# Substitutions in an antibody Fv against Burkholderia SecA

The target was this sequence from Burkholderia preprotein translocase subunit SecA: MMLTPHELSTLLCVARSPEGVDVANPEFASLVEMGLAMTVDRGQPSVPGSLLTSRGRALLERIACARASGARRH

The starting Fv, its heavy chain (HC) and light chain (LC) each numbered sequentially, was: VH: EVQLVQSGAEVKKPGESLKISCKGSGYTSTSPEIGWVRQMPGKGLEWMGIINVDTSAKRYSPSFQGQVTISADKSITTAYLQWSSLKASDTAMYYCARVMTESGSSAYDLWGQGTLVTVSS VL: DIVMTQTPLSSPVTLGQPASISCRSSQSLVDFEGILLLSWLQQRPGQPPRLLIYEGSKRASGVPDRFSGSGAGTDFTLKISRVEAEDVGVYYCMQTARNPYTFGGGTKVEIK

A model of the two together, with the target as the first chain:
């Protein structure tokens, strides 16, 4: 397993509240390196999910599906 | 049917600017990510970068950062690759490709026909 | 950068015989959920690349079942069970596990 709790938390923030994401944040840089997120040019508006890649979005969908199943929470 | 149609071949001189295009048609709303790939004559494939056409979020290969500009126009479902000052070493075939929408793999499942760029004195 | 090393550089094959192409990555291409971020592309002479295999072993739509992909971690193989004339071209492995995305150097398959 390669995604840390902080990276997961940052990925969720990118999906929900991208305006609160600090692009200098090491966790955000790690998400970009892994192909889960990308950047916009300075001054461009950020809307929910706009910084996710399709791979990042697919990952969040799988996590949401697993949690709804209730199989492994704890 | 979904297609990527690239602009036509270009013959340029060193120092000239150029902007080539990759237009999506059909249903592209579920995967708006378009990558650019260079193939120099007789050589292999080189990844240049990727853009989300809907948001203009992008990444560059470090080898191409600052050498080209990748951009998009959402209103016509088009990605662009642009040089401010061409060099002879930019002579190559340039492909655009779409990221597969149904997989987390980021594989490129649809490719444009290519744009041949020739830069010579 | 993840280095992708392909062997052989050239693979002359008799029609109807198998071909095997190897690709090795400098780092693991498996993500935290076990997805192998490795694809195989075919480029026929004068044509753009075409996706054959994604996630290491899944065939793309319209790809004949004579093409199969296998491997784990850092060592990957594309096999063509019975080479046909239309299979002539250059084959590339590609990783999408880490930025920048990188390709192998290519393997030319030709009829002998």
């Amino acid at each position: 397993m390669m995604l840390t709790p902080h990276e997961l938390s940052t990925l969720l923030c990118v999906a929900r509240s991208p305006e609160g994401v600090d692009v200098a944040n090491p966790e955000f840089a790690s998400l970009v390196e892994m192909g889960l997120a990308m950047t916009v040019d300075r001054g461009q508006p950020s809307v929910p999910g706009s910084l996710l890649t399709s791979r990042g979005r697919a990952l969040l969908e799988r996590i949401a599906c697993a949690r709804a199943s209730g199989a492994r929470r704890h | 049917e979904v297609q990527l149609v690239q602009s036509g071949a270009e013959v340029k001189k060193p120092g000239e600017s150029l902007k080539i295009s990759c237009k999506g048609s059909g249903y592209t709303s579920t995967s708006p990510e378009i990558g650019w790939v260079r193939q120099m004559p007789g050589k292999g494939l080189e990844w240049m970068g990727i853009i989300n056409v809907d948001t203009s979020a992008k990444r560059y290969s470090p080898s191409f950062q600052g050498q080209v500009t990748i951009s998009a126009d959402k209103s016509i479902t088009t990605a662009y690759l642009q040089w401010s000052s061409l060099k002879a070493s930019d002579t190559a075939m340039y492909y655009c490709a779409r990221v597969m929408t149904e997989s987390g793999s980021s594989a490129y499942d649809l490719w444009g026909q290519g744009t041949l760029v020739t830069v010579s004195s | 950068d993840i280095v992708m090393t392909q062997t052989p550089l050239s693979s002359p094959v008799t029609l109807g015989q198998p071909a095997s192409i190897s690709c090795r990555s400098s780092q693991s291409l498996v993500d935290f959920e076990g997805i192998l971020l490795l694809s195989w592309l075919q480029q026929r002479p004068g044509q753009p690349p075409r996706l054959l295999i994604y996630e290491g072993s899944k065939r793309a739509s319209g790809v004949p079942d004579r093409f199969s992909g296998s491997g784990a971690g850092t060592d990957f193989t594309l096999k063509i069970s019975r080479v046909e004339a239309e299979d002539v071209g250059v084959y590339y492995c590609m990783q999408t596990a880490r930025n920048p995305y990188t390709f192998g150097g290519g393997t030319k398959v030709e009829i002998k």

Structures and binding outcomes alike were computed rather than measured, with each verdict resting on a predicted interface.

## Step 1: LC Phe32Arg and LC Arg98Ala

LC Phe32 lay against target Met1, Met2, Leu3 and Leu59, and LC Arg98 touched target Glu33. The variant with both substitutions lost predicted affinity and was dropped.

It could not be placed reliably on the target. A charged arginine may have suited that hydrophobic patch poorly, though losing LC Arg98 could also have mattered.

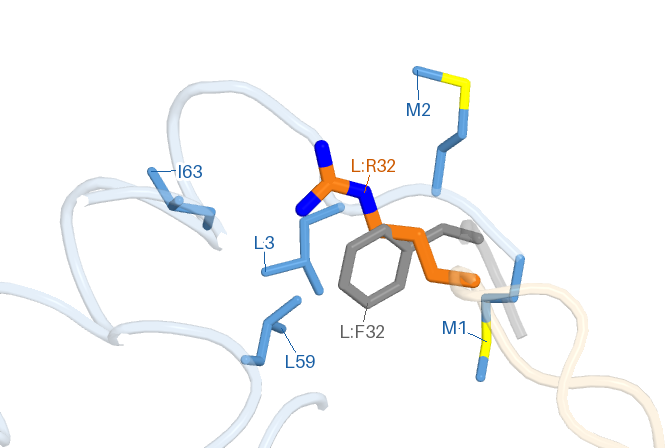
LC Phe32Arg, with the old side chain in gray, the new one in orange, and target Met1, Met2, Leu3 and Leu59 in blue. Throughout, dashed lines are the polar contacts of just the one model drawn; a bond that most other predictions lack is treated as absent in the text.

## Step 2: HC Glu33Trp and LC Arg98Lys

HC Glu33 touched target Met38, Thr53 and Ser54 and hydrogen-bonded to the Ser54 backbone, while LC Arg98 met target Glu33. Carrying both substitutions, the binder was predicted to be weaker than the running best, still the starting design.

No dependable binding mode emerged. Tryptophan cannot accept a hydrogen bond as glutamate does, a plausible cost, but its effect was not separated from the lysine's.

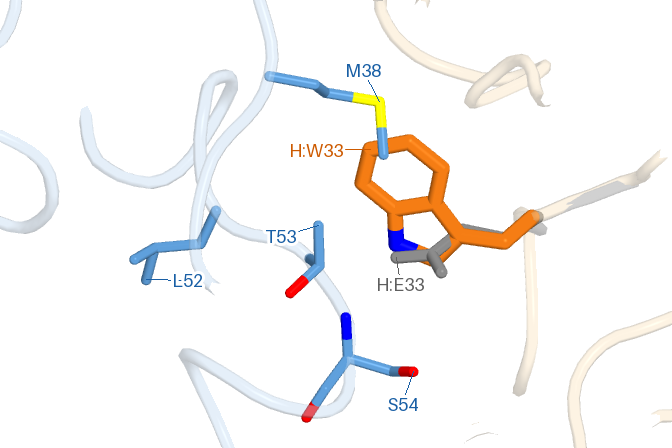
HC Glu33Trp, overlaid on the earlier design's pose, with target Met38, Thr53 and Ser54.

## Step 3: HC Ser103Asp and LC Ala60His

Neither original residue had consistent contact with the target. Against the running best, these substitutions were predicted to leave binding about unchanged, and they were not kept.

The new residues made no lasting contact either, which probably explained the tolerance. Elsewhere, HC Gly104 lost its backbone hydrogen bond to target Arg55, and LC Phe32 lost touch with target Leu3.

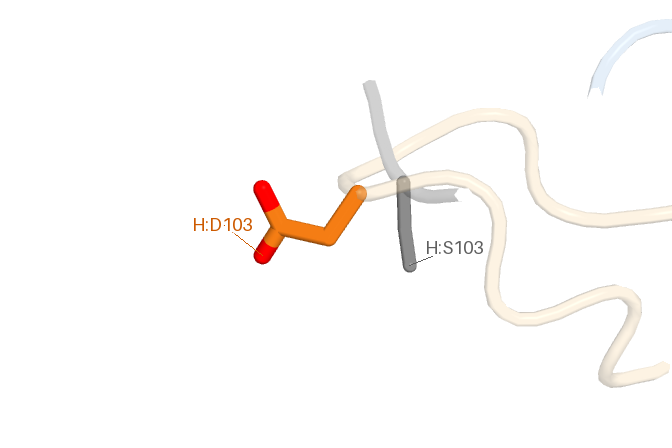
HC Ser103Asp, with no target residue near enough to draw.

## Step 4: LC Phe32Val and LC Leu37Met

LC Phe32 covered the target's N-terminal hydrophobic patch, and LC Leu37 rested against target Arg55. The variant roughly kept its predicted affinity and was not adopted.

LC Val32 reached only target Met1 and Met2, while LC Met37 stayed against target Arg55. HC Ile50 gained contact with target Met38, and HC Glu33 stopped packing against target Ser54. Both replacements were hydrophobic, which may have preserved enough of the fit.

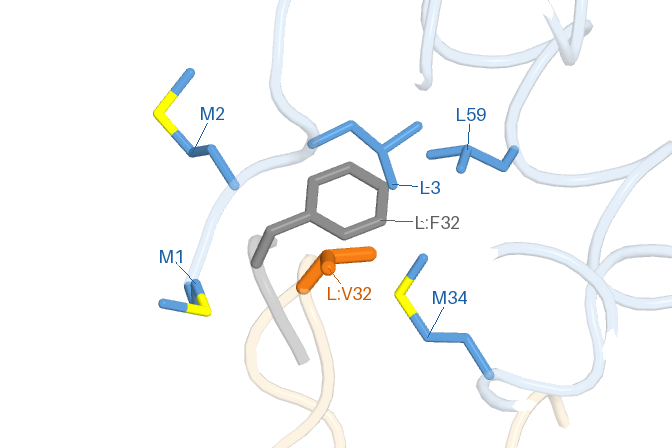
LC Phe32Val beside target Met1, Met2, Leu3 and Leu59.

## Step 5: HC Thr55Asn and LC Phe32Val

HC Thr55 touched target Ser50 and hydrogen-bonded to its backbone; LC Phe32 sat on the hydrophobic patch. With these substitutions, the binder was modelled as much like the running best, which stayed in place.

HC Asn55 kept the hydrogen bond. LC Val32 retained phenylalanine's partners and added a backbone hydrogen bond with target Met1, although some heavy-chain contact with target Ser54 and Arg55 lapsed. An aromatic ring at LC 32 thus seemed dispensable.

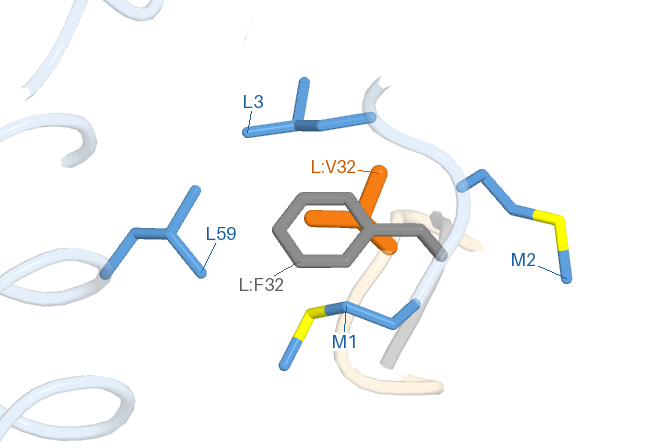
LC Phe32Val with target Met1, Met2, Leu3 and Leu59.

## Step 6: HC Glu33Arg and HC Arg59Tyr

HC Glu33 bonded to the backbone of target Ser54, and HC Arg59 lay against target Val32 and Met38. Relative to the running best, the pair was predicted to make a poorer binder and was discarded.

The variant's placement was uncertain. Reversing the charge at HC 33 removed a hydrogen-bond acceptor, a likely penalty, though the tyrosine may have contributed.

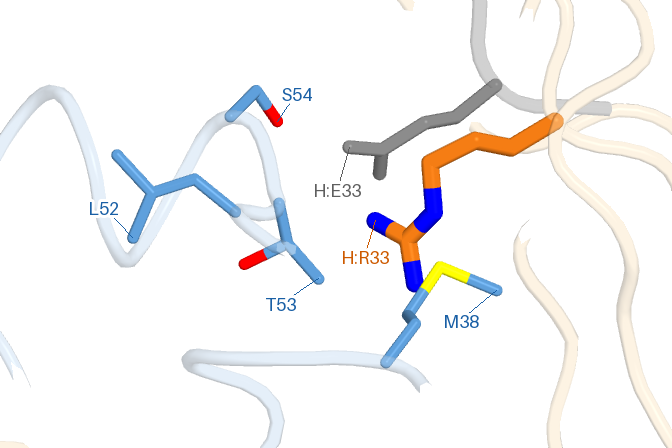
HC Glu33Arg near target Met38, Thr53 and Ser54.

## Step 7: HC Glu33Asp and HC Thr55Gln

HC Glu33 and HC Thr55 hydrogen-bonded to the target backbone at Ser54 and Ser50, respectively. This variant lost computed affinity, so the starting design remained the running best.

No reliable complex was obtained. Aspartate keeps the charge but is shorter, so reach may have mattered at HC 33. Every replacement there had accompanied a loss, although always alongside another substitution.

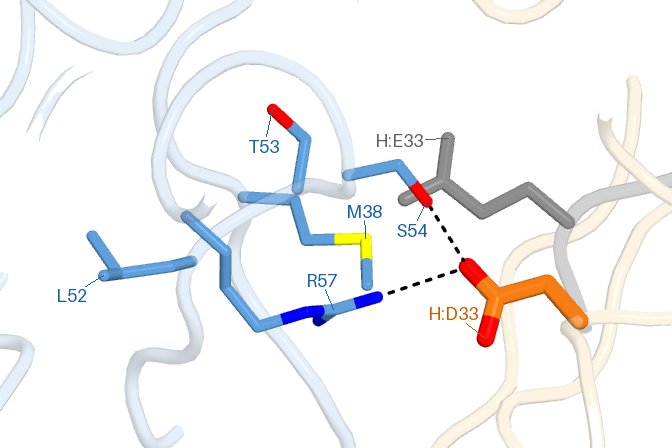
HC Glu33Asp near target Met38, Thr53, Ser54 and Arg57.

## Step 8: HC Asn52Asp and LC Asn99Gln

HC Asn52 grazed target Met38 and Leu52. LC Asn99 touched target Glu33, and their backbones were hydrogen-bonded. Carrying both substitutions, the binder was predicted to be stronger and became the running best.

HC Asp52 only brushed target Met38, LC Gln99 repeated asparagine's contacts, and HC Arg59 lost touch with target Met38. These contacts did not explain the gain.

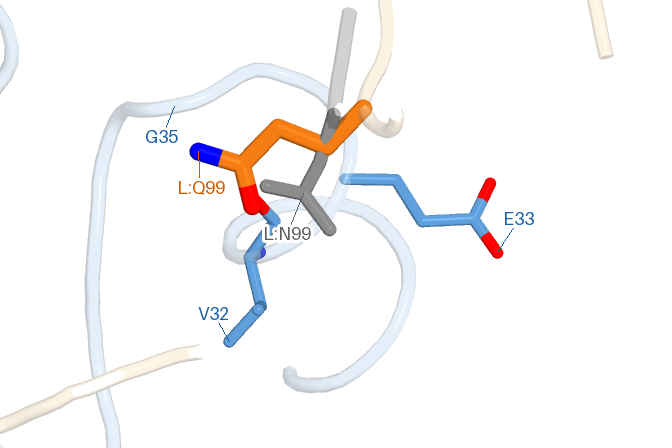
LC Asn99Gln beside target Val32, Glu33 and Gly35.

## Step 9: HC Ser103Leu and LC Gln99Tyr

HC Ser103 lightly touched target Ala58 and Arg62, while LC Gln99 engaged target Glu33. Against the running best, the substitutions were predicted to leave a far poorer binder, and neither was kept.

With no trustworthy placement, the cause stayed unclear. Either larger side chain might have fitted its surroundings badly.

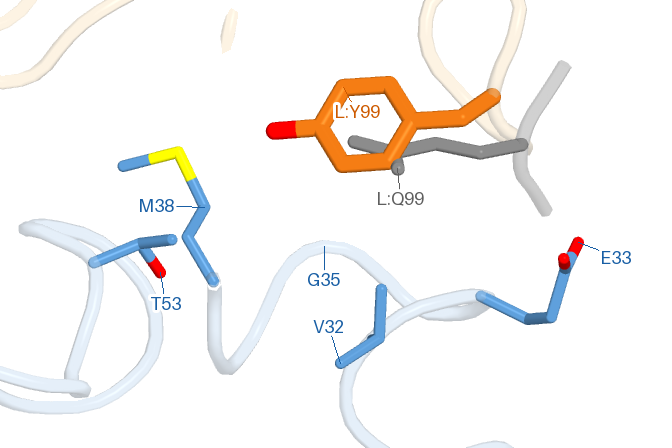
LC Gln99Tyr with target Val32, Glu33, Gly35 and Met38.

## Step 10: HC Gly104Tyr and LC Glu33Leu

HC Gly104 skimmed target Arg55, Ala58 and Arg62. LC Glu33 touched target Leu59 and formed a salt bridge with target Arg62. The variant gained predicted affinity, and both substitutions were carried forward.

HC Tyr104 lay against target Arg55 and Leu59, its backbone hydrogen-bonding to that arginine. LC Leu33 kept the Leu59 contact without the salt bridge. Target Arg55 also exchanged its salt bridge with LC Asp31 for hydrogen bonds to HC Ser106 and the backbones of HC Ser105 and LC Thr96. Better coverage of this target helix and the new bonds probably outweighed the lost charge pairs, though neither substitution could be credited alone.

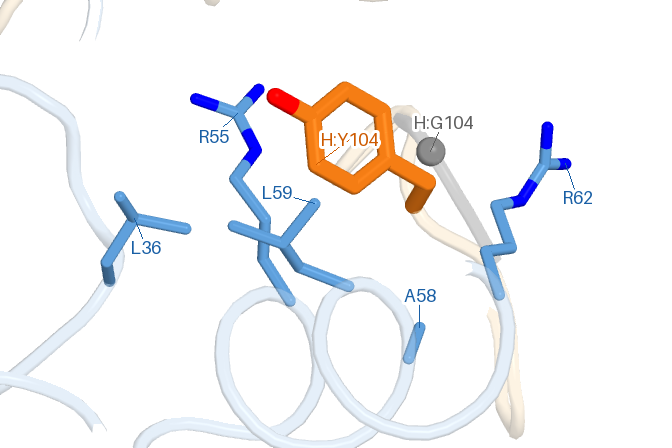
HC Gly104Tyr beside target Arg55, Ala58, Leu59 and Arg62.

## Step 11: HC Ala57Phe and LC Gln99Leu

HC Ala57 nestled against target strand residues Met38, Val40 and Leu51, and LC Gln99 met target Glu33. With this pair, the binder was expected to be much weaker than the running best and was set aside.

HC Phe57 additionally reached target Thr39, Gly49 and Ser50. LC Leu99 kept glutamine's contacts and added target Val32. Broader contact evidently did not ensure a better fit; the ring may have crowded a site suited to alanine.

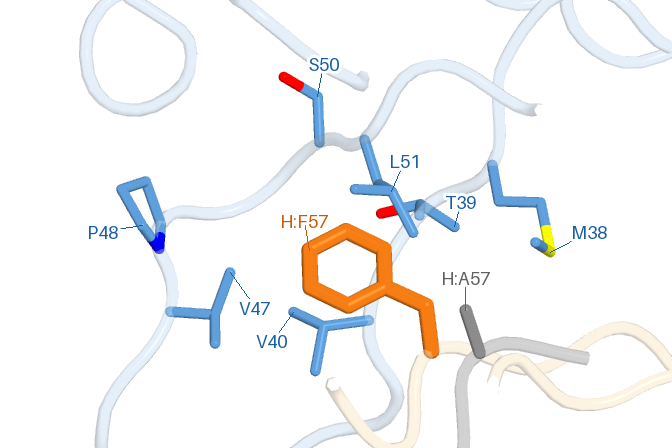
HC Ala57Phe with target Met38, Thr39, Val40, Ser50 and Leu51.

## Step 12: HC Ala57Ser and LC Leu37Trp

HC Ala57 faced target Met38, Val40 and Leu51, while LC Leu37 touched target Arg55. Compared with the running best, the pair was predicted to give a far poorer binder and was dropped.

HC Ser57 hydrogen-bonded to the backbone of target Thr39 but lost Val40 and Leu51. LC Trp37 touched target Met2 as well as Arg55. A hydroxyl may have suited the nonpolar site badly, or tryptophan may have crowded the target arginine.

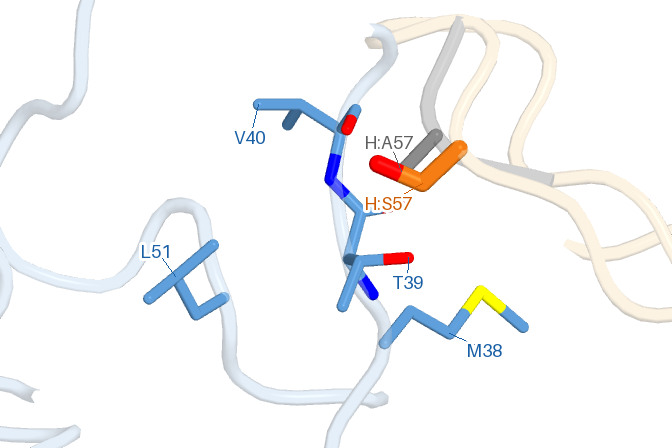
HC Ala57Ser with target Met38, Thr39, Val40 and Leu51.

## Step 13: LC Ala97Val and LC Gln99Asn

LC Ala97 had marginal contact with target Met1, Glu33, Met34 and Arg55, and LC Gln99 engaged target Glu33. The variant lost modelled affinity and was not kept.

LC Val97 touched target Met1, and LC Asn99 preserved glutamine's contacts. HC Arg59 regained target Met38, while LC Leu37 parted from target Arg55. The result was consistent with glutamine having helped in step 8, but valine confounded the comparison.

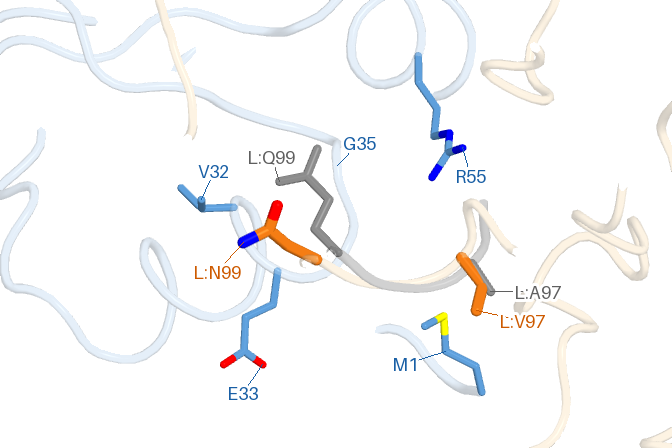
LC Gln99Asn and LC Ala97Val with target Met1, Val32, Glu33 and Arg55.

## Step 14: LC Ala97Val and LC Gln99Phe

Again, LC Ala97 only brushed the target and LC Gln99 lay against target Glu33. Carrying these substitutions, the binder was predicted to be about equal to the running best, which was retained.

The LC Val97 backbone hydrogen-bonded to target Arg55. LC Phe99 covered target Val32, Gly35 and Met38 and kept the backbone bond with target Glu33. Only LC 99 differed from step 13, so phenylalanine appeared preferable to asparagine here, perhaps through its wider packing. Bulk at this position alone was therefore unlikely to explain steps 9 and 11.

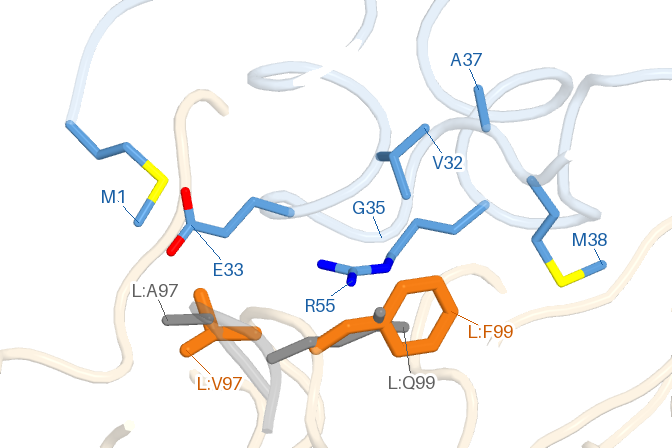
LC Gln99Phe and LC Ala97Val with target Val32, Glu33, Gly35, Met38 and Arg55.

## Step 15: HC Thr55Gln and HC Lys58Val

HC Thr55 now rested on target Leu51, and HC Lys58 scarcely reached target Met38 and Thr39. Against the running best, the pair was predicted to make a better binder and was adopted.

HC Gln55 kept the Leu51 contact and hydrogen-bonded to target Arg42, while HC Val58 remained peripheral. Glutamine's longer reach plausibly helped, though its effect was not isolated. Its presence here also pointed toward HC Glu33Asp as the liability in step 7.

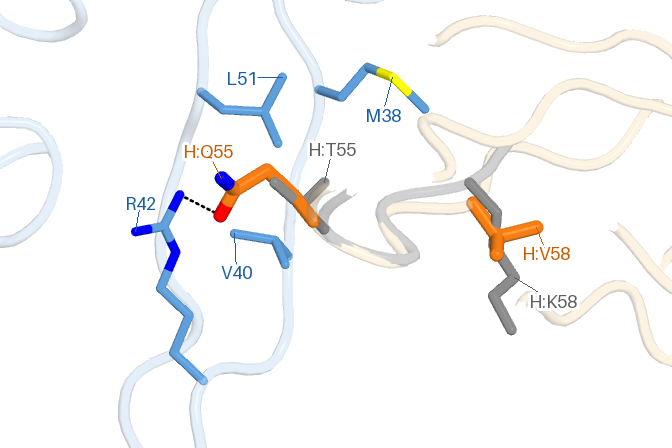
HC Thr55Gln and HC Lys58Val with target Met38, Val40, Arg42 and Leu51.

## The combined substitutions

The overall best design carried HC Asn52Asp, Thr55Gln, Lys58Val and Gly104Tyr, with LC Glu33Leu and Asn99Gln. It was predicted to bind far better than the start, with moderate confidence in its modelled interface.

Its sequence was: VH: EVQLVQSGAEVKKPGESLKISCKGSGYTSTSPEIGWVRQMPGKGLEWMGIIDVDQSAVRYSPSFQGQVTISADKSITTAYLQWSSLKASDTAMYYCARVMTESYSSAYDLWGQGTLVTVSS VL: DIVMTQTPLSSPVTLGQPASISCRSSQSLVDFLGILLLSWLQQRPGQPPRLLIYEGSKRASGVPDRFSGSGAGTDFTLKISRVEAEDVGVYYCMQTARQPYTFGGGTKVEIK

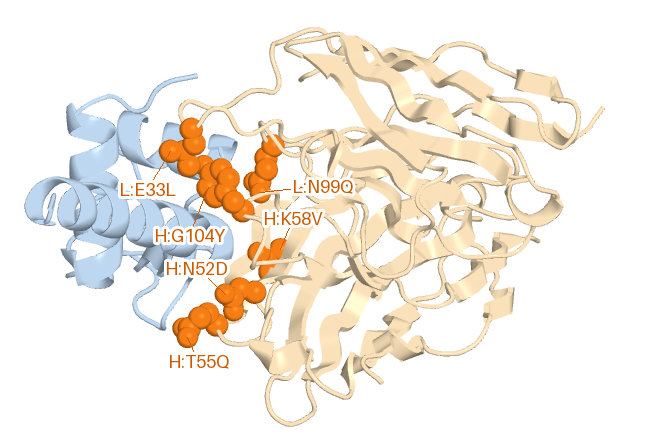
The whole final complex, with the target in pale blue, the binder in pale orange and the substituted side chains as orange spheres.

## What the predictions favored

Around target Arg55 and Leu59, the predictions favored aromatic and hydrophobic cover from HC Tyr104 and LC Leu33, introduced together, beside LC Leu37. HC Tyr104, HC Ser105, HC Ser106 and LC Thr96 hydrogen-bonded to that arginine, largely through their backbones. The target's N-terminal patch accepted either phenylalanine or valine at LC 32.

On and near the target strands, they favored glutamate at HC 33 for bonding to target Ser54, a small nonpolar alanine at HC 57, and glutamine at HC 55, paired with HC Val58, to reach target Arg42. Target Glu33 took a salt bridge from LC Arg98 and a backbone bond from LC 99, where glutamine did well alongside HC Asp52 and phenylalanine was tolerated.

The predictions argued against replacing HC Glu33, HC Ala57 or LC Arg98, and against arginine at LC 32, tryptophan at LC 37, leucine at HC 103, and tyrosine or leucine at LC 99. Each warning came from paired substitutions, so the individual blame remained uncertain.